Designing an antibody Fv against a Mesorhizobium HEPN domain protein

A glutamine sits amid the largely helical site on this target, the pEK499-p136 HEPN domain-containing protein from Mesorhizobium, with acidic residues and a hydrophobic patch nearby. All structures and outcomes here are computational predictions rather than measurements, with binding judged in silico by a model's score for the interface.

Target sequence: MGDESAPEPNMRDLMAPVAYVLLHWGWLEEEVRARIKAIEPDRQLSEQSVWVHWREVEPGACQRIRTNIEMLVDVRNCLAHGLCGANADPRSGNEPHVVCHAGASQRHFNISELEQVADALHVARNAVRDGRI

Starting Fv: VH: QITLKESGPTLVKPTQTLTLTCTFSGFSLSTRGVGVSWIRQPPGKALEWLASILIFDITVNNPSLKSRLTVTKDTSKNQVVLTMTNMDPVDTATYYCARVGVSRPSYSLKIIWGQGTLVTVSS VL: DIQMTQSPSSLSTSVGDRVTITCRASQDVSKFLAWYQQKPGKAPKLLIYAANTLQSGVASRFSGSGSGTDFTFTISSLQPEDVATYFCQQYNYGPWTFGQGTKLEIK

Predicted complex (target, then binder):
């Protein structure tokens, strides 16, 4: 091989962006937690999600962010709660992809789609962090 | 073989609205996971990112231009459309569309540029 | 916004010379740094991404290095077809930002 081209994507190349989606979701929630603490430092954040707390503390900002990321939340929930398959076999005739249950149906996500979801969550995280809510 | 081509007016008067269309050949915009960006370059100056349309038609606009920009996607025509309001002579530039993908774990960037179209804003 | 500052703004040198162009980011952009070549009237051509990874189909005389804020682009042996403007781009944080370019000419 004289070409320095990357090898075919493997299972690690597929699962990395899955993990990155989950990680960017976590970072977004940490920014929301920081914002709640800045407004109400004594608020106890146990027992409920930071989104429930944020709706109570700053309902307008919470609604604007949730509306903007609604479809990303659906993907993250699929991955976190419904992930049921992964295929990175080049002999299958398909691009590497994961399979998730979404109620009674299945959804598929390839590497490019997962990377774009993670990038969009990164954008949302920056909006919360920088106060551009 | 994937190609992108920008089309629209080459001369626009101040205060008018610019509409540019990016037409894709060699792949379908109905393919999920396709990100498209609009980028401009004033003559002799640095490139400036304008806006992107991402998965699920989520749009991100450059904050300095946010209220002036709208990006939409028409998968039936295989097109992405940029609308920019209240044009001014400082907006004279070559406008590009690009198919862009970023993979954060590997730091990778995949990009396919259109040819570009020069838009001149003058009286 | 993250500013990308290139040096030098222009460079005139001879075929076969080693060319070095630097790019400094105003904030840490990790390895999310690309280098482009642009010839007059043409769209930019991606040469390097991830700071040091050569794009497929790009000649091996082109290379990049750096991470964080300081980046270097090198042409090991300048060829006549390398006359162009070269610029960097960070793609870690929106809005993506580009260097102003280095115009490269042959004496």
């Amino acid at each position: 091989m004289g070409d320095e081209s990357a090898p075919e994507p493997n299972m690690r190349d597929l699962m990395a962006p899955v993990a990155y989606v989950l990680l960017h979701w976590g970072w977004l929630e940490e920014e929301v937690r920081a914002r709640i603490k800045a407004i109400e430092p004594d608020r106890q954040l146990s027992e409920q999600s930071v989104w429930v707390h944020w709706r109570e503390v700053e309902p307008g900002a919470c609604q604007r962010i949730r509306t903007n990321i609604e479809m990303l939340v659906d993907v993250r929930n699929c991955l976190a709660h419904g992930l049921c398959g992964a295929n990175a076999d080049p002999r299958s005739g398909n691009e590497p992809h994961v399979v998730c249950h979404a109620g009674a149906s299945q959804r598929h996500f390839n590497i490019s789609e997962l990377e774009q979801v993670a990038d969009a969550l990164h954008v949302a995280r920056n909006a919360v962090r920088d106060g551009r809510i | 073989q994937i190609t992108l081509k920008e089309s629209g007016p080459t001369l626009v008067k101040p205060t008018q609205t610019l509409t540019l269309t990016c037409t894709f050949s060699g792949f379908s915009l109905s393919t999920r996971g396709v990100g498209v960006s609009w980028i401009r370059q004033p003559p002799g100056k640095a490139l400036e990112w304008l806006a992107s349309i991402l998965i699920f038609d989520i749009t991100v606009n450059n904050p300095s231009l946010k209220s002036r920009l709208t990006v939409t996607k028409d998968t039936s025509k295989n097109q992405v459309v940029l609308t920019m309001t209240n044009m001014d002579p400082v907006d004279t530039a070559t406008y590009y569309c690009a198919r862009v993908g970023v993979s954060r774990p590997s730091y990778s960037l995949k990009i396919i540029w259109g040819q570009g179209t020069l838009v001149t804003v003058s009286s | 916004d993250i500013q990308m500052t290139q040096s030098p703004s222009s460079l005139s040198t001879s075929v076969g010379d080693r060319v070095t162009i630097t790019c400094r980011a105003s904030q840490d952009v990790s390895k999310f740094l690309a280098w482009y070549q642009q010839k007059p009237g043409k769209a930019p051509k991606l040469l390097i991404y991830a700071a040091n990874t050569l794009q497929s189909g790009v000649a091996s005389r082109f290379s990049g290095s750096g991470s964080g804020t300081d980046f270097t682009f090198t042409i090991s042996s300048l060829q006549p077809e390398d006359v162009a403007t070269y610029f960097c781009q960070q793609y870690n944080y929106g809005p993506w930002t580009f260097g102003q370019g280095t115009k490269l000419e042959i004496k």

HC and LC mark the binder's heavy and light chains, and residues without either label belong to the target. Numbering is sequential along each chain.

1. What does HC I55R do in CDR-H2, where the isoleucine lies against Glu113, Gln116 and Val117 and makes a backbone hydrogen bond to Gln116? Result: The variant ranks far lower than the start, and the model cannot place it reliably. Arginine might seem a partner for Glu113, but this spot probably needs a compact, nonpolar side chain.

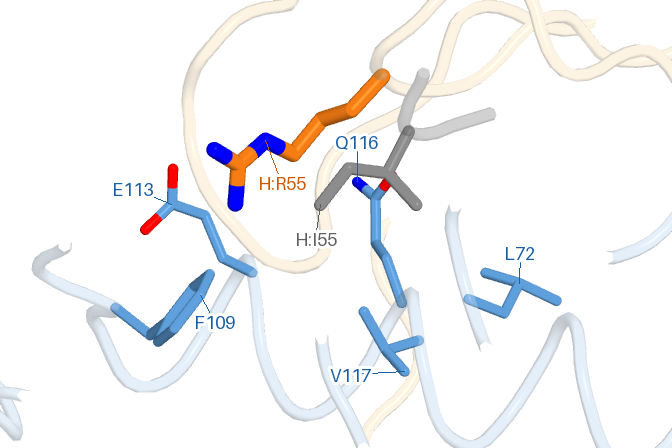
HC I55R laid onto the earlier design's pose, with the old side chain gray, the new one orange, and target residues including Glu113, Gln116 and Val117 blue. Dashes in these pictures mark polar contacts in a single prediction; a bond that most other predictions lack is treated as absent in the text.

2. How does HC I55K fare, putting lysine in place of the same isoleucine beside Glu113, Gln116 and Val117? Result: By the model, it is far less likely to bind than the start, and no dependable pose emerges. Both replacements suggest that a long, positive side chain cannot substitute for the isoleucine's packing.

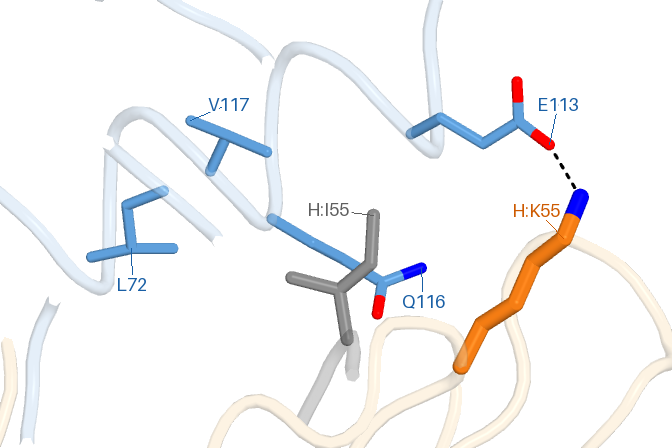
HC I55K with target Leu72, Glu113, Gln116 and Val117.

3. What follows from HC V34N, which changes a CDR-H1 valine that only grazes Gln116? Result: This design is far inferior to the start by the score. Its placement is uncertain, so contacts offer no explanation. The valine may support the loop's shape in a way that polar asparagine cannot.

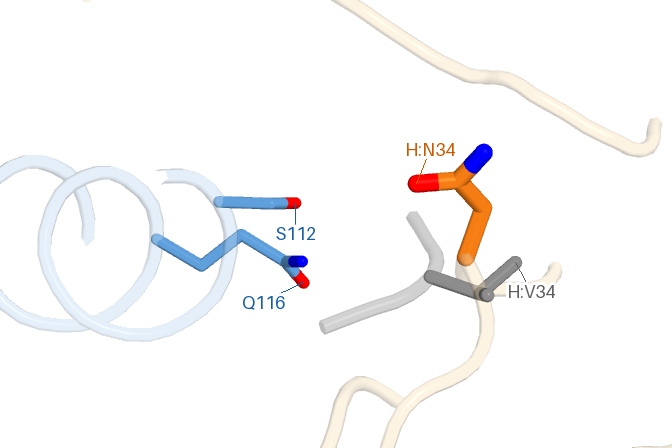
HC V34N with target Ser112 and Gln116.

4. In CDR-H3, HC Arg104 forms a salt bridge with Asp119 and rests against His122. What is the effect of HC R104L? Result: It ranks far below the start, without a trustworthy pose. Leucine keeps some hydrocarbon bulk but cannot pair with Asp119, a likely reason for the drop.

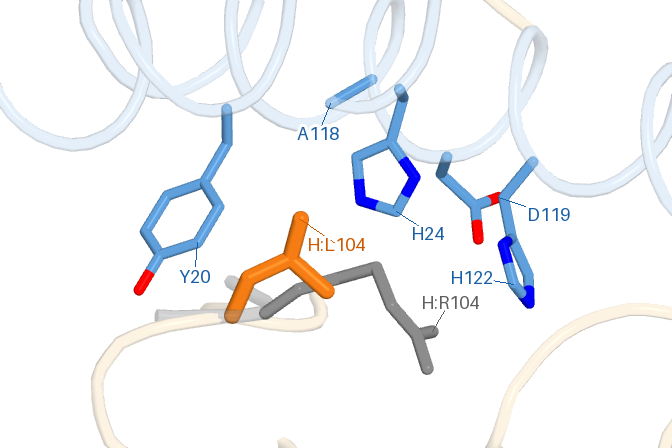
HC R104L with target Tyr20, His24, Asp119 and His122.

5. How does HC R104N compare, with a polar amide replacing the arginine that meets Asp119 and His122? Result: The model finds it far less likely to bind than the start and settles on no reliable arrangement. Polarity alone seems insufficient, since asparagine has neither arginine's reach nor its charge.

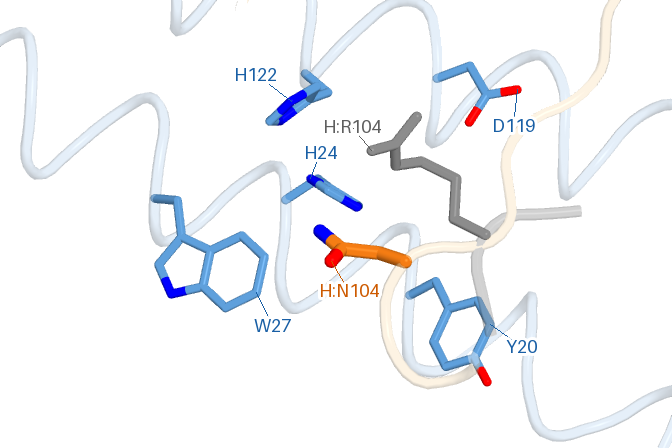
HC R104N with target Tyr20, His24, Asp119 and His122.

6. What happens with LC G94Y, at a CDR-L3 glycine that has no consistent contact with the target? Result: The design ranks far higher than the start and becomes the current lead. The tyrosine hydrogen-bonds to Asp119 and lies against Val123, while HC Gly33 loses its backbone hydrogen bonds to Ser112 and Gln116. A ring tipped with a hydroxyl plausibly suits this stretch of helix, where an acid and a nonpolar residue sit one turn apart.

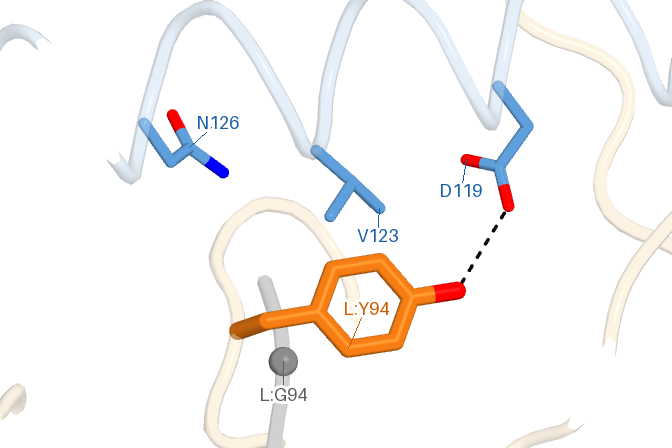
LC G94Y with target Asp119, Val123 and Asn126.

7. HC Gly35 in CDR-H1 just brushes Gln116. What does HC G35S change? Result: It ranks about level with the current lead and is not kept. The serine also makes only marginal contact with Gln116, and HC Ile55 loses its backbone hydrogen bond to that residue at no evident net cost.

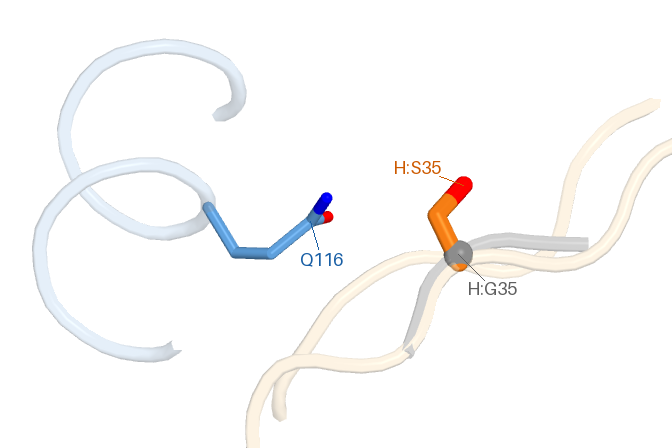
HC G35S with target Gln116.

8. What comes of HC P105F, replacing a CDR-H3 proline that sits against Ala16 and Tyr20? Result: Superior by the score, this variant becomes the current lead. Phenylalanine meets the same two residues, while neighboring HC Arg104 gives up Tyr20 and gains packing against Ala118 and Asp119. The larger ring may cover this patch better, or removing proline may let the arginine settle against its acidic partner.

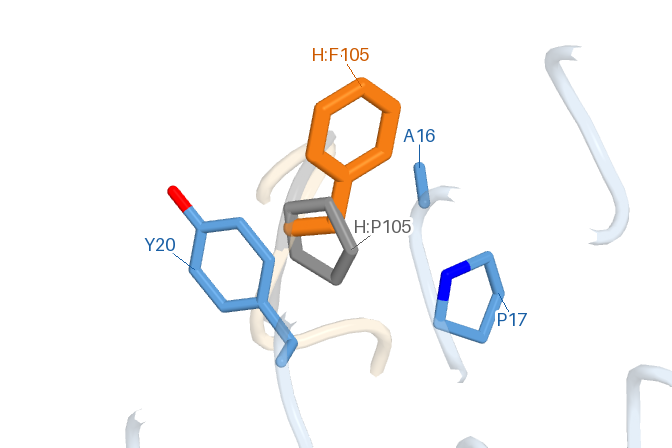
HC P105F with target Ala16, Pro17 and Tyr20.

9. How does the design respond to HC V34L, which enlarges the valine at the fringe of Gln116? Result: By the model, it is about as likely to bind as the current lead, so valine stays. Leucine likewise scarcely reaches Gln116. Set beside the asparagine trial, this suggests that nonpolar character matters more here than exact shape.

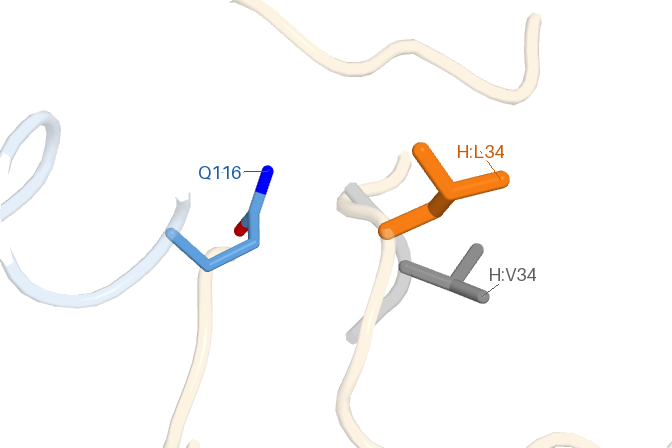
HC V34L with target Gln116.

10. With HC Phe105 now present, what does HC G35S do at the glycine that skims Gln116? Result: It ranks higher and is carried forward as the current lead. The serine still hardly touches Gln116, but contacts shift elsewhere. HC Leu54 gains contact with Val123, and HC Val102 meets Asp119 and forms a backbone hydrogen bond to Gln116. The hydrogen bonds from HC Ile55 to Gln116 and from LC Tyr94 to Asp119 are lost. The benefit appears indirect and dependent on HC P105F, the only difference from trial 7.

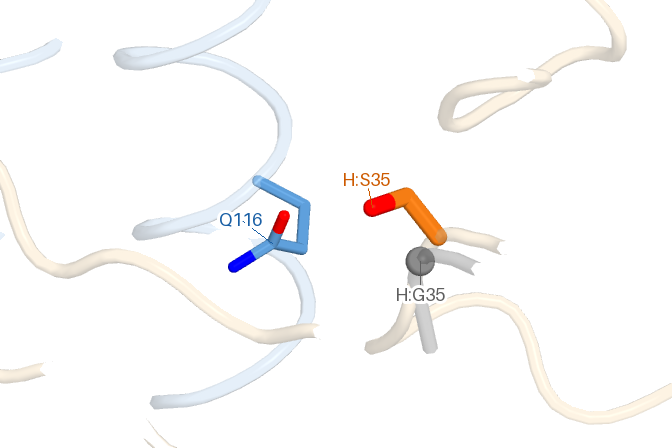
HC G35S beside target Gln116.

11. What is the effect of HC L54V, shortening a CDR-H2 leucine that lies across Ala120 and Val123? Result: It is inferior to the current lead by the score. Valine loses both contacts and only grazes Gln116. That glutamine regains backbone hydrogen bonds with HC Gly33 and HC Ile55 but loses the one with HC Val102. Leucine's extra length is probably needed to reach the nonpolar surface.

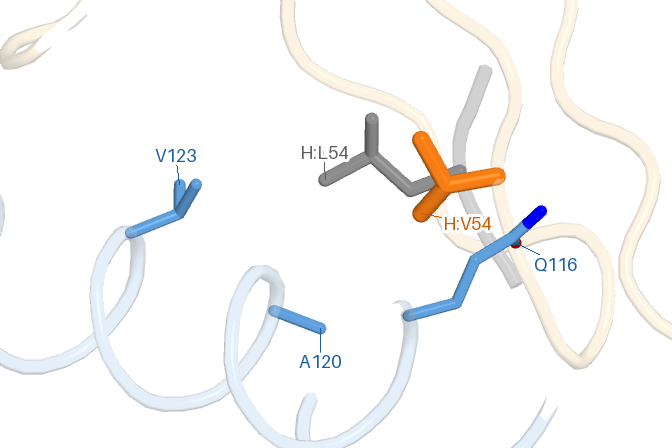
HC L54V with target Gln116, Ala120 and Val123.

12. HC Gly33 in CDR-H1 lightly touches Ser112, Glu113 and Gln116. How does HC G33S fare? Result: The ranking is essentially unchanged, and the current lead stands. The serine makes a backbone hydrogen bond to Gln116. Meanwhile HC Arg32 loses its packing and salt bridge with Glu113, but also escapes the like charge of Arg107. These changes may roughly cancel.

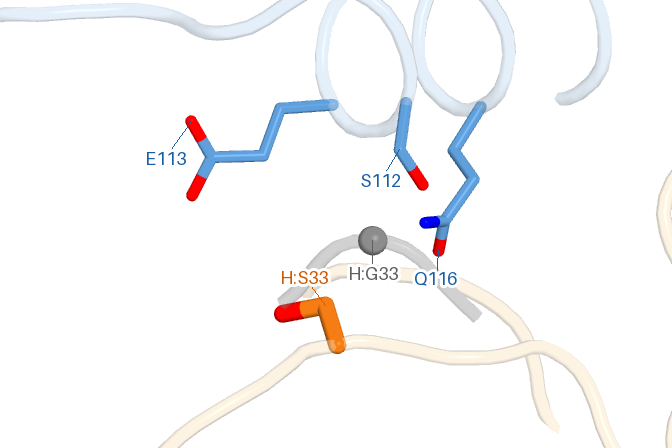
HC G33S with target Ser112, Glu113 and Gln116.

13. HC Arg104 now touches His24, Ala118, Asp119 and His122, with a salt bridge to Asp119 and a hydrogen bond to His122. What does HC R104N do in this setting? Result: It ranks far lower than the current lead. Asparagine rests against Tyr20 and His24 and engages neither Asp119 nor His122. HC Val102 loses its hydrogen bond to Gln116 and its packing against Asp119, and LC Tyr93 leaves Asn126, although LC Tyr94 recovers its hydrogen bond to Asp119. As in trials 4 and 5, a long, positive side chain seems necessary.

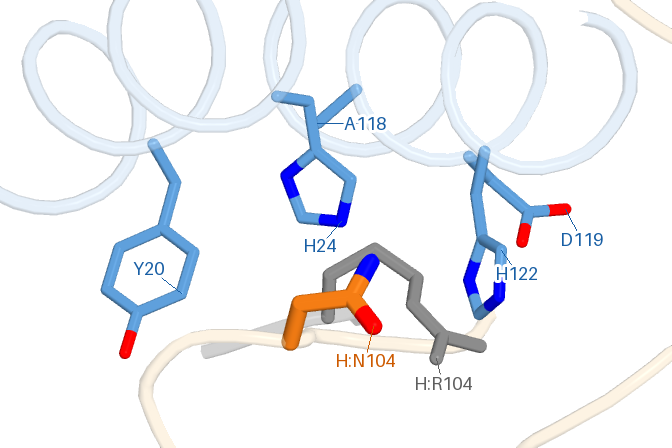
HC R104N with target Tyr20, His24, Ala118, Asp119 and His122.

14. What happens with HC S103D, at a CDR-H3 serine that touches Glu115 and hydrogen-bonds to it? Result: The variant is less likely to bind than the current lead, by the model. Aspartate stays against Glu115 but trades the hydrogen bond for a close pair of negative charges, the probable cause. Elsewhere, Gln116 gains a hydrogen bond with HC Ser35 and loses one with HC Val102, and HC Arg104 picks up Tyr20.

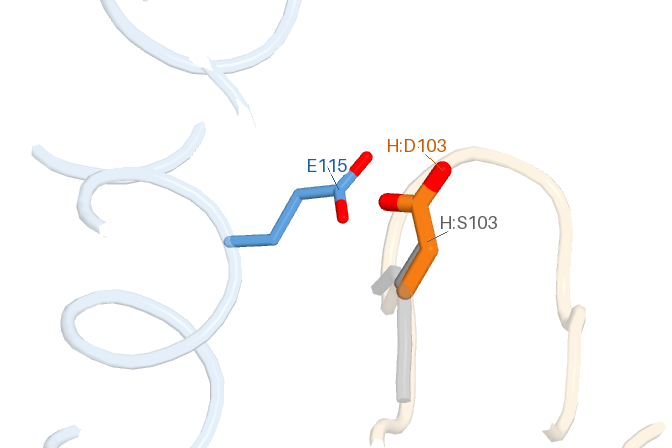
HC S103D with target Glu115.

The best design overall comes from trial 10 and combines HC G35S/P105F with LC G94Y. It ranks far higher than the start, and its interface is predicted with confidence.

Final Fv: VH: QITLKESGPTLVKPTQTLTLTCTFSGFSLSTRGVSVSWIRQPPGKALEWLASILIFDITVNNPSLKSRLTVTKDTSKNQVVLTMTNMDPVDTATYYCARVGVSRFSYSLKIIWGQGTLVTVSS VL: DIQMTQSPSSLSTSVGDRVTITCRASQDVSKFLAWYQQKPGKAPKLLIYAANTLQSGVASRFSGSGSGTDFTFTISSLQPEDVATYFCQQYNYYPWTFGQGTKLEIK

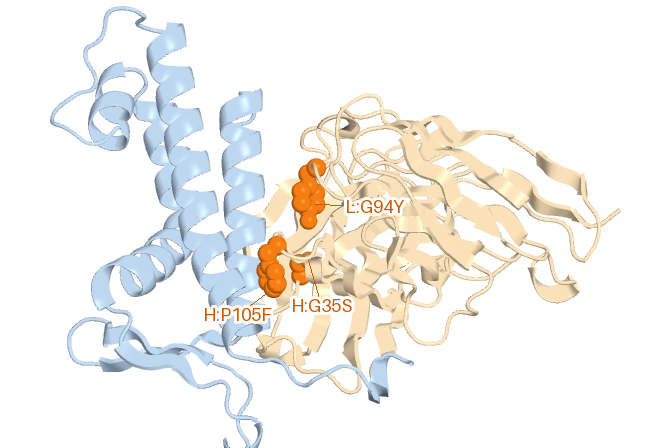
The whole final complex, with the target pale blue, the binder pale orange, and the side chains that differ from the start as orange spheres.

For this target, the predictions favor arginine at HC 104 to reach Asp119 and His122, flanked by a neutral hydrogen-bonding serine at HC 103 for Glu115 and phenylalanine at HC 105 for Ala16 and Tyr20. They also favor tyrosine at LC 94 against Val123 and, once HC Phe105 is present, serine at HC 35. In CDR-H2 they prefer nonpolar packing, with leucine at HC 54 reaching Ala120 and Val123 and isoleucine at HC 55 against Gln116 and Val117. HC Phe56 covers Met71, Leu72 and Val75 in the model, though no trial tests it.

The predictions argue against a positive charge at HC 55, an acid facing Glu115, shorter side chains at HC 54 or HC 104, and polar asparagine at HC 34, where either valine or leucine serves.